Target, small ribosomal subunit protein uS4 from unclassified Candidatus Peregrinibacteria: MGRYTGPICRLCRREGVQLCNKHKCASVKRNFPPGMHGKDTHGKKSDYNKQLREKQKARRIFGISEKQMQKYYDKATASKEESGAQLVRQMEYRFDNIVFRSGIATTRRQARQFVAHGLLSLNGKRINVPSVQLKEGDTFEVRAKNKSMPLFVGFDKRKFITPKWLSLDAAQLSGKVIGKAEKEDLEPFIVPEMIIEFYSR

Starting antibody Fv (each chain numbered sequentially; residues not marked VH or VL are the target's): VH: DVQLQESGPSLVKPSQTLSLTCSVTGDSITINTGSWIRKFPGNRLEYMGYVFSPDNAKYNPSLKSRISITRDTSKNQYYLDLNSVTTEDTATYYCANITLTYWGQGTLVTVSA VL: DIVLTQSPATLSVTPGNSVSLSCRASQSVSNKLHWYQQKSHESPRLLIKYAGIRESGIPSRFRGRGRGTRFRLSINSVETEDFGMYFCQQDSSSHYTFGGGTKLEIK

All structures and binding outcomes here are computed, and none has been tested by experiment.

## Mutant 1: VL 49 and 94

VL lysine 49 changes to tyrosine in the framework, and VL serine 94 to glutamate in CDR-L3. The old residues graze Glu141 and Glu136, respectively. Predicted binding is much weaker, and the starting design remains the working design. The mutant has no reliable docked position. Removing a positive charge near one glutamate and adding a negative charge near another could both be unfavorable.

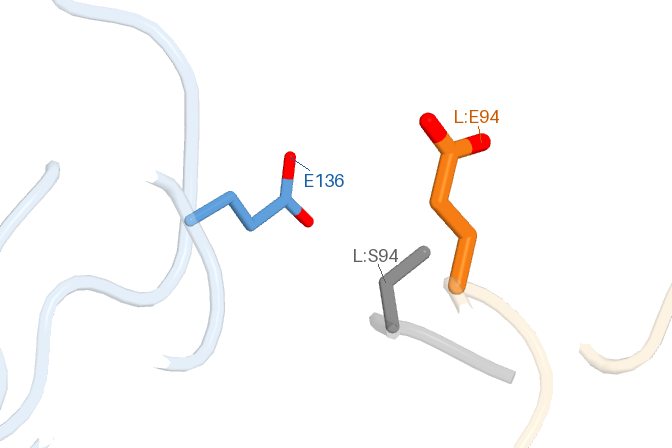
VL serine 94 to glutamate, overlaid on the earlier pose beside Glu136, with the old side chain gray, the new one orange and target residues blue. Only one of the repeated predictions is pictured each time, with dashes for its possible hydrogen bonds; the text follows the consensus of the predictions, so the two can differ.

## Mutant 2: VH 32 and 52

VH asparagine 32, which brushes Leu168 from CDR-H1, changes to aspartate. VH phenylalanine 52, which packs against Lys164 and Ile178 from CDR-H2, changes to tyrosine. Computed binding goes up, and both changes enter the working design. VH Tyr52 lies against Ile178 and Gly179, while VH Asp32 has no stable contact yet. The ring may fit this loop better, but the two contributions cannot be separated.

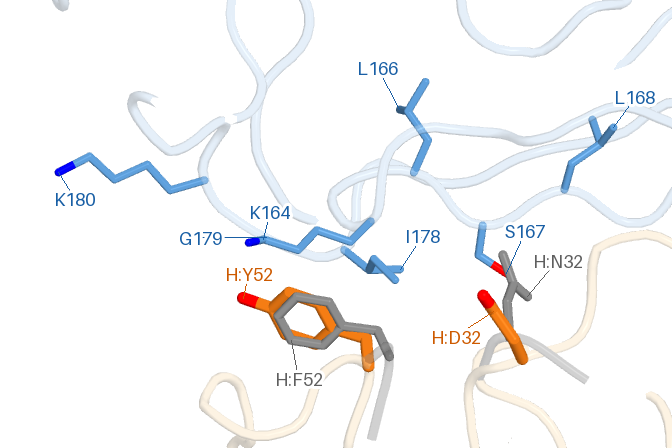
VH phenylalanine 52 to tyrosine and asparagine 32 to aspartate, with Lys164, Ser167, Leu168, Ile178 and Gly179.

## Mutant 3: VH 31 and VL 96

VH isoleucine 31 changes to serine, and VL tyrosine 96 to tryptophan. The isoleucine lightly touches Leu168, and the tyrosine hydrogen-bonds to Lys176 from CDR-L3. A large predicted loss follows, and the pair is discarded. No pose can be assigned with confidence. Tryptophan may crowd the site, or serine may leave CDR-H1 poorly supported.

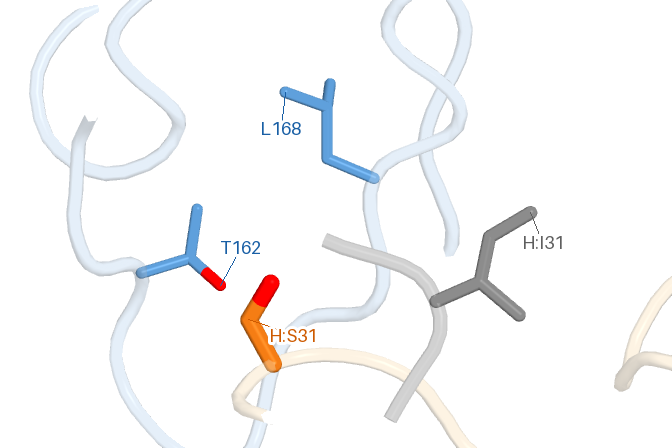
VH isoleucine 31 to serine, overlaid on the earlier pose near Thr162 and Leu168.

## Mutant 4: VL 50

VL tyrosine 50 changes to serine in CDR-L2. The tyrosine rests against Asn123, Gly124 and Thr139 and hydrogen-bonds to Thr139. Computed binding goes down sharply, so the tyrosine stays. The mutant lacks a dependable pose, probably because serine can neither cover the same surface nor place its hydroxyl as far out.

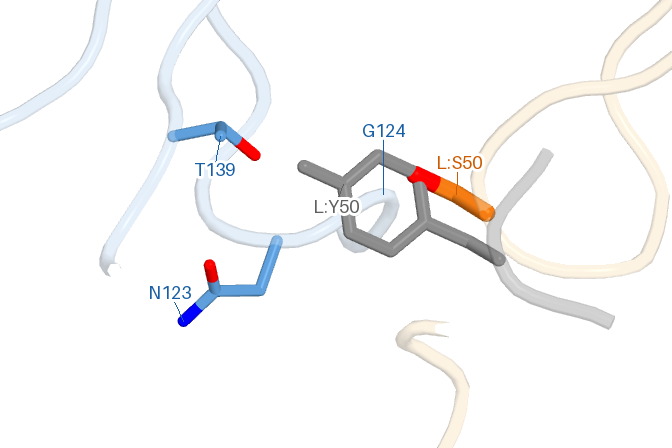
VL tyrosine 50 to serine, with Asn123, Gly124 and Thr139.

## Mutant 5: VH 29 and 99

VH isoleucine 29 changes to lysine in CDR-H1, and VH threonine 99 to phenylalanine in CDR-H3. The former has marginal contact with Asp156 and Ala170, the latter with Lys176. Predicted binding is stronger, and both are carried forward.

VH Lys29 hydrogen-bonds to the Arg158 backbone, and VH Phe99 spreads across Thr139, Ser167, Asp169, Gly175 and Lys176. VH Tyr102 loses its hold on Asp169, and VL Tyr96 its hydrogen bond to Lys176. Covering these strands with a ring plausibly outweighs those losses, although the lysine may also contribute.

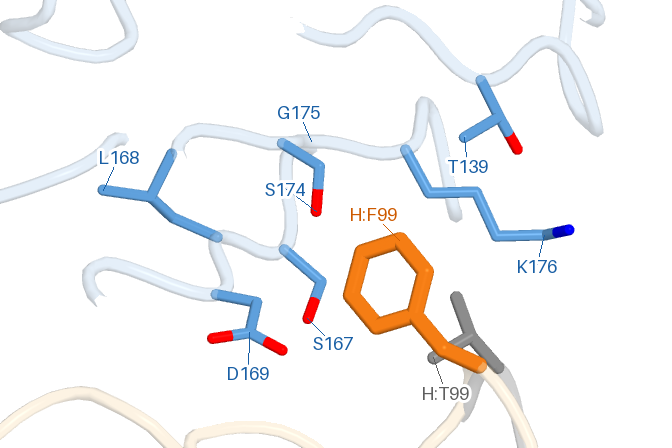
VH threonine 99 to phenylalanine, with Thr139, Ser167, Asp169, Gly175 and Lys176.

## Mutant 6: VL 32

VL lysine 32 changes to isoleucine in CDR-L1. The lysine packs against Asn123, hydrogen-bonds to the Gly137 backbone and forms a salt bridge with Asp138. Predicted binding is about the same, and the change is not kept. Isoleucine retains only the Asn123 packing, suggesting that the polar contacts add little net benefit or that small shifts elsewhere compensate.

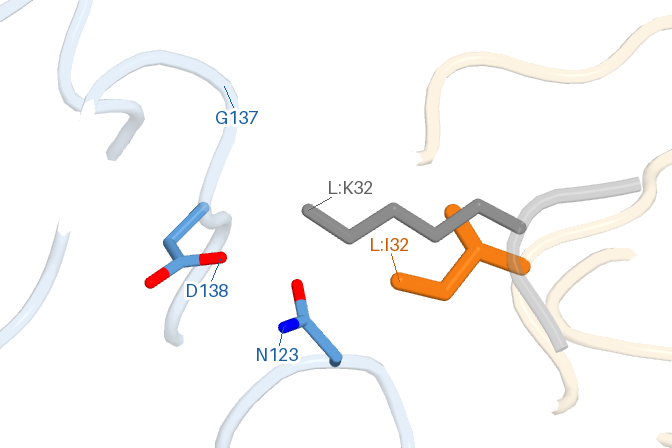
VL lysine 32 to isoleucine, with Asn123, Gly137 and Asp138.

## Mutant 7: VL 31

VL asparagine 31, hydrogen-bonded to the Asn123 backbone from CDR-L1, changes to serine. Computed binding holds level, and the working design stands. The shorter serine only skims Asn123, so the hydrogen bond appears dispensable.

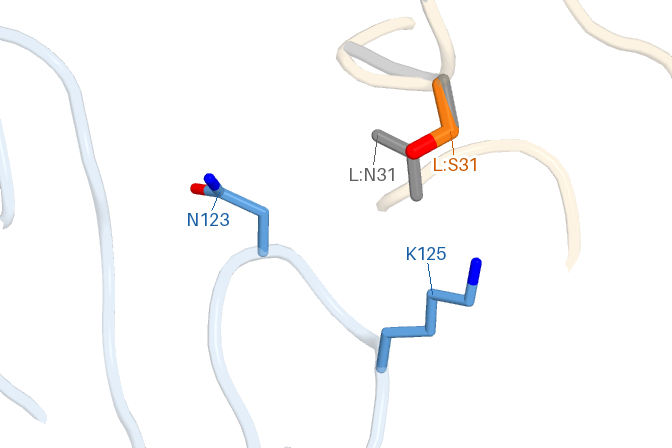
VL asparagine 31 to serine, with Asn123 and Lys125.

## Mutant 8: VH 30 and VL 52

VH threonine 30 changes to serine, and VL glycine 52 to serine. The threonine grazes Leu168, Asp169 and Ala171; the glycine has no stable target contact. There is no clear predicted gain or loss, and neither is adopted. VL Tyr96 regains its hydrogen bond to Lys176, but both serines remain peripheral, which probably explains the indifference.

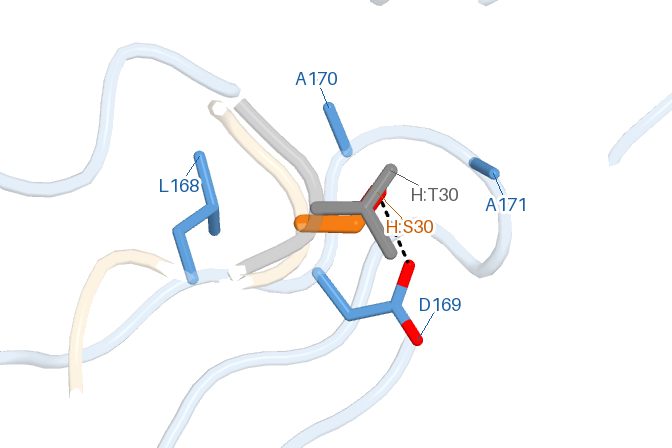
VH threonine 30 to serine, with Leu168, Asp169, Ala170 and Ala171.

## Mutant 9: VL 31

VL asparagine 31, with its hydrogen bond to the Asn123 backbone, now changes to tyrosine. Predicted binding is essentially unchanged, and asparagine stays. The ring gives up that bond and leans on Lys125. This edge of the interface seems to accept both small and large side chains.

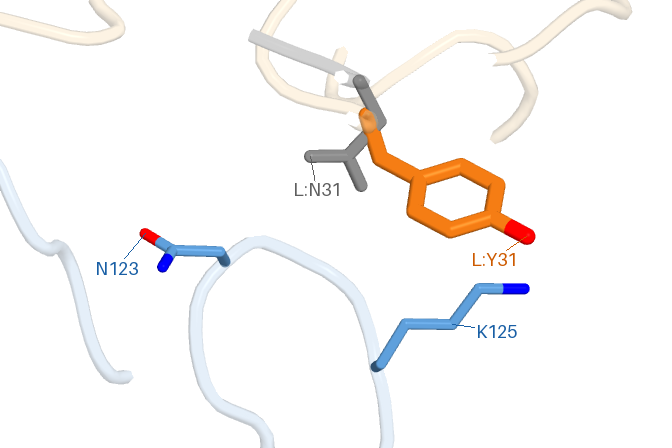
VL asparagine 31 to tyrosine, with Asn123 and Lys125.

## Mutant 10: VL 96

VL tyrosine 96, only lightly touching Lys176 in the working design, changes to lysine. The result is a predicted loss, and the mutant is dropped. The new positive charge sits close to Lys176, making repulsion a likely cause, perhaps along with removal of the ring.

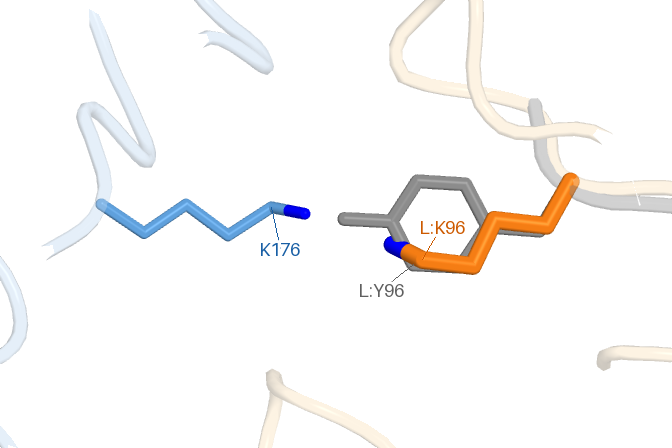
VL tyrosine 96 to lysine, with Lys176.

## Mutant 11: VH 56

VH asparagine 56, which makes no lasting target contact from CDR-H2, changes to arginine. Computed binding goes up, and this mutant becomes the working design. Arginine packs against Lys164 and Glu182 and forms salt bridges with Glu184 and Asp185. Its length and charge suit this acidic patch, apparently outweighing the nearby positive charge of Lys164.

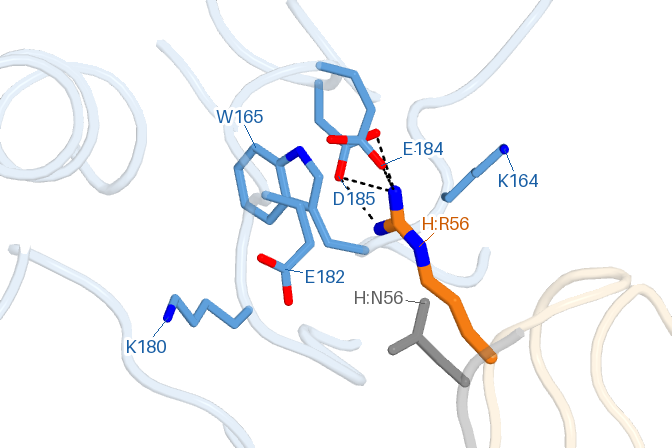
VH asparagine 56 to arginine, with Lys164, Glu182, Glu184 and Asp185.

## Mutant 12: VL 32

VL lysine 32, now paired with Asp138 and close to the like-charged Lys135, changes to arginine. Predicted binding scarcely moves, so lysine is retained. Arginine trades the salt bridge for hydrogen bonds to Asn123, Thr139 and the Gly137 backbone, while approaching the positive Lys176. These effects may cancel, and the position again looks tolerant.

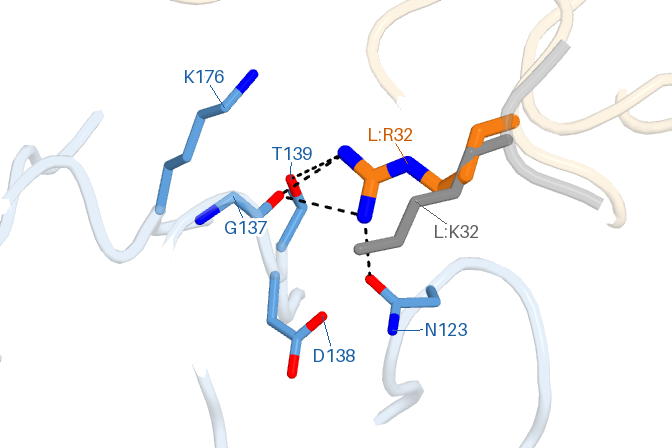
VL lysine 32 to arginine, with Asn123, Gly137, Asp138, Thr139 and Lys176.

## Mutant 13: VH 55 and 98

VH aspartate 55 changes to tyrosine in CDR-H2, and VH isoleucine 98 to leucine in CDR-H3. The aspartate brushes Lys164, and the isoleucine packs against Lys176 and Ile178. Predicted binding is far weaker, and both are set aside. Leucine keeps the same partners, tyrosine finds none, and VH Thr33 slips off Ile178. These modest differences do not explain so large a loss.

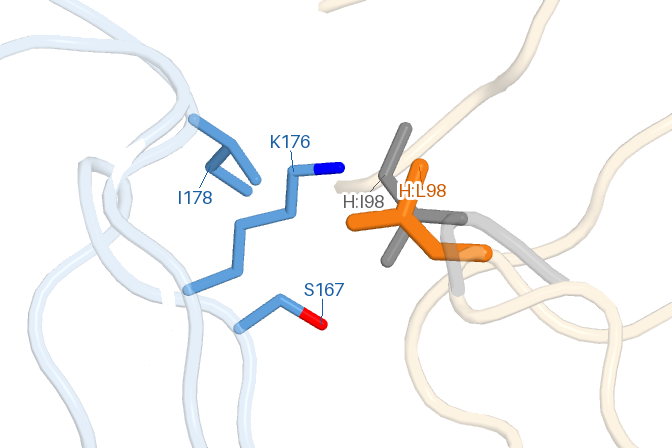
VH isoleucine 98 to leucine, with Ser167, Lys176 and Ile178.

## Mutant 14: VL 31 and 96

VL asparagine 31 changes to isoleucine, and VL tyrosine 96 to arginine. The old residues hydrogen-bond to the Asn123 backbone and graze Lys176, respectively. Computed binding goes down, leaving the working design as it was. Isoleucine packs against Lys125, while arginine brings a positive charge beside Lys176. The single changes tried earlier at these positions make arginine the likelier cause, though it is not tested alone.

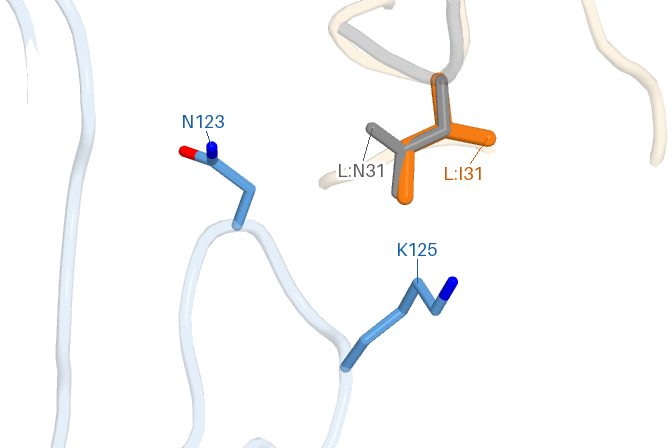
VL asparagine 31 to isoleucine, with Asn123 and Lys125.

## Mutant 15: VH 34

VH glycine 34, a CDR-H1 residue without steady target contact, changes to valine. This brings a predicted gain, and valine joins the working design. It makes no stable contact either, but other residues shift. VH Lys29 gains a backbone-to-backbone hydrogen bond with Ala170, VH Phe99 reaches Ser174, and VL Lys32 packs against Asn123. VH Thr33 lets go of Ser167 and Ile178, and VH Arg56 stops packing on Lys164. The benefit is presumably indirect, perhaps through a firmer loop base.

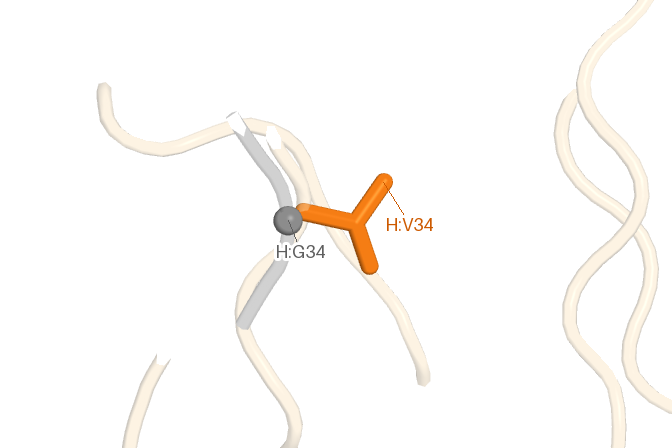
VH glycine 34 to valine, with no target residue near enough to draw.

## Mutant 16: VH 53 and 102

VH serine 53 changes to tyrosine, and VH tyrosine 102 to asparagine. The serine packs against Lys164 from CDR-H2, and the tyrosine skims Asp169 and Gln172 from CDR-H3. Predicted binding is weaker, and neither is kept. VH Tyr53 still meets Lys164, VH Asn102 has no stable partner, and VH Lys29 loses its bond to Ala170. Either change might displace the neighboring loops.

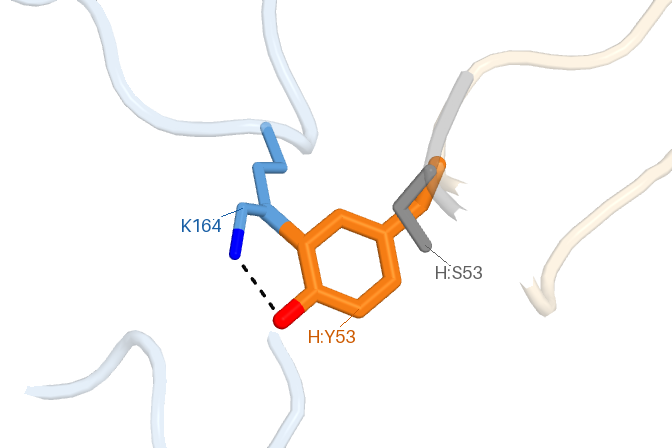
VH serine 53 to tyrosine, with Lys164.

## Mutant 17: VH 30 and 99

VH threonine 30 changes to valine, and VH phenylalanine 99 to aspartate. The threonine grazes Leu168 through Ala171; the phenylalanine covers Thr139, Asp169, Ser174, Gly175 and Lys176. The predicted loss is large, and both are rejected. Valine remains peripheral. Aspartate forms a salt bridge with Lys176, but the ring's packing disappears, as do the contacts of VH Ile98 with Ile178 and VH Lys29 with Ala170. Losing the ring is the probable cause, although the valine may share responsibility.

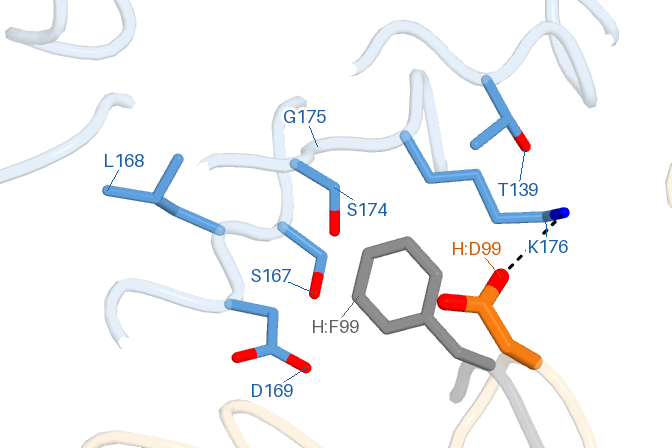
VH phenylalanine 99 to aspartate, with Thr139, Asp169, Ser174, Gly175 and Lys176.

## The resulting design

Mutant 15 is the best overall, with a confidently modelled interface and much stronger predicted binding than the start. It carries VH Lys29, Asp32, Val34, Tyr52, Arg56 and Phe99, with VL unchanged.

Final sequence: VH: DVQLQESGPSLVKPSQTLSLTCSVTGDSKTIDTVSWIRKFPGNRLEYMGYVYSPDRAKYNPSLKSRISITRDTSKNQYYLDLNSVTTEDTATYYCANIFLTYWGQGTLVTVSA VL: DIVLTQSPATLSVTPGNSVSLSCRASQSVSNKLHWYQQKSHESPRLLIKYAGIRESGIPSRFRGRGRGTRFRLSINSVETEDFGMYFCQQDSSSHYTFGGGTKLEIK

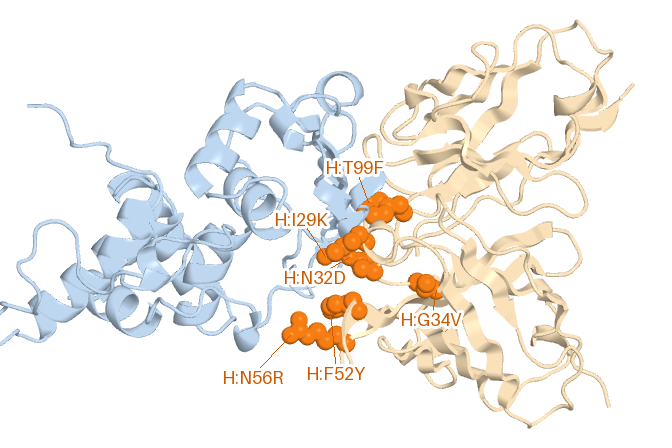
The final complex, with the target pale blue, the binder pale orange and side chains that differ from the start as orange spheres.

The predictions favor aromatic coverage of the target's strands and adjoining loops: VL Tyr50 at Asn123, Gly124 and Thr139, VH Phe99 across Thr139, Asp169 and Ser174 to Lys176, and VH Tyr50 and Tyr52, alongside VH Ile98, at Ile178. They also favor a long positive side chain at VH 56 facing Glu184 and Asp185, and valine over glycine at VH 34.

Polar contacts complete the modelled interface, though their individual worth is untested. VL Asp91 pairs with Lys176, VL Lys49 with Glu141, and VH Lys58 and VL Ser94 with Glu136, while VH Asp32 now hydrogen-bonds to Ser167 and the Leu168 backbone. VL 31 and 32 tolerate varied side chains.

The predictions disfavor a positive charge at VL 96 beside Lys176 and a small residue at VL 50. Paired changes also argue against trading the VH 99 ring for a salt bridge or making the binder more negative near Glu136 and Glu141.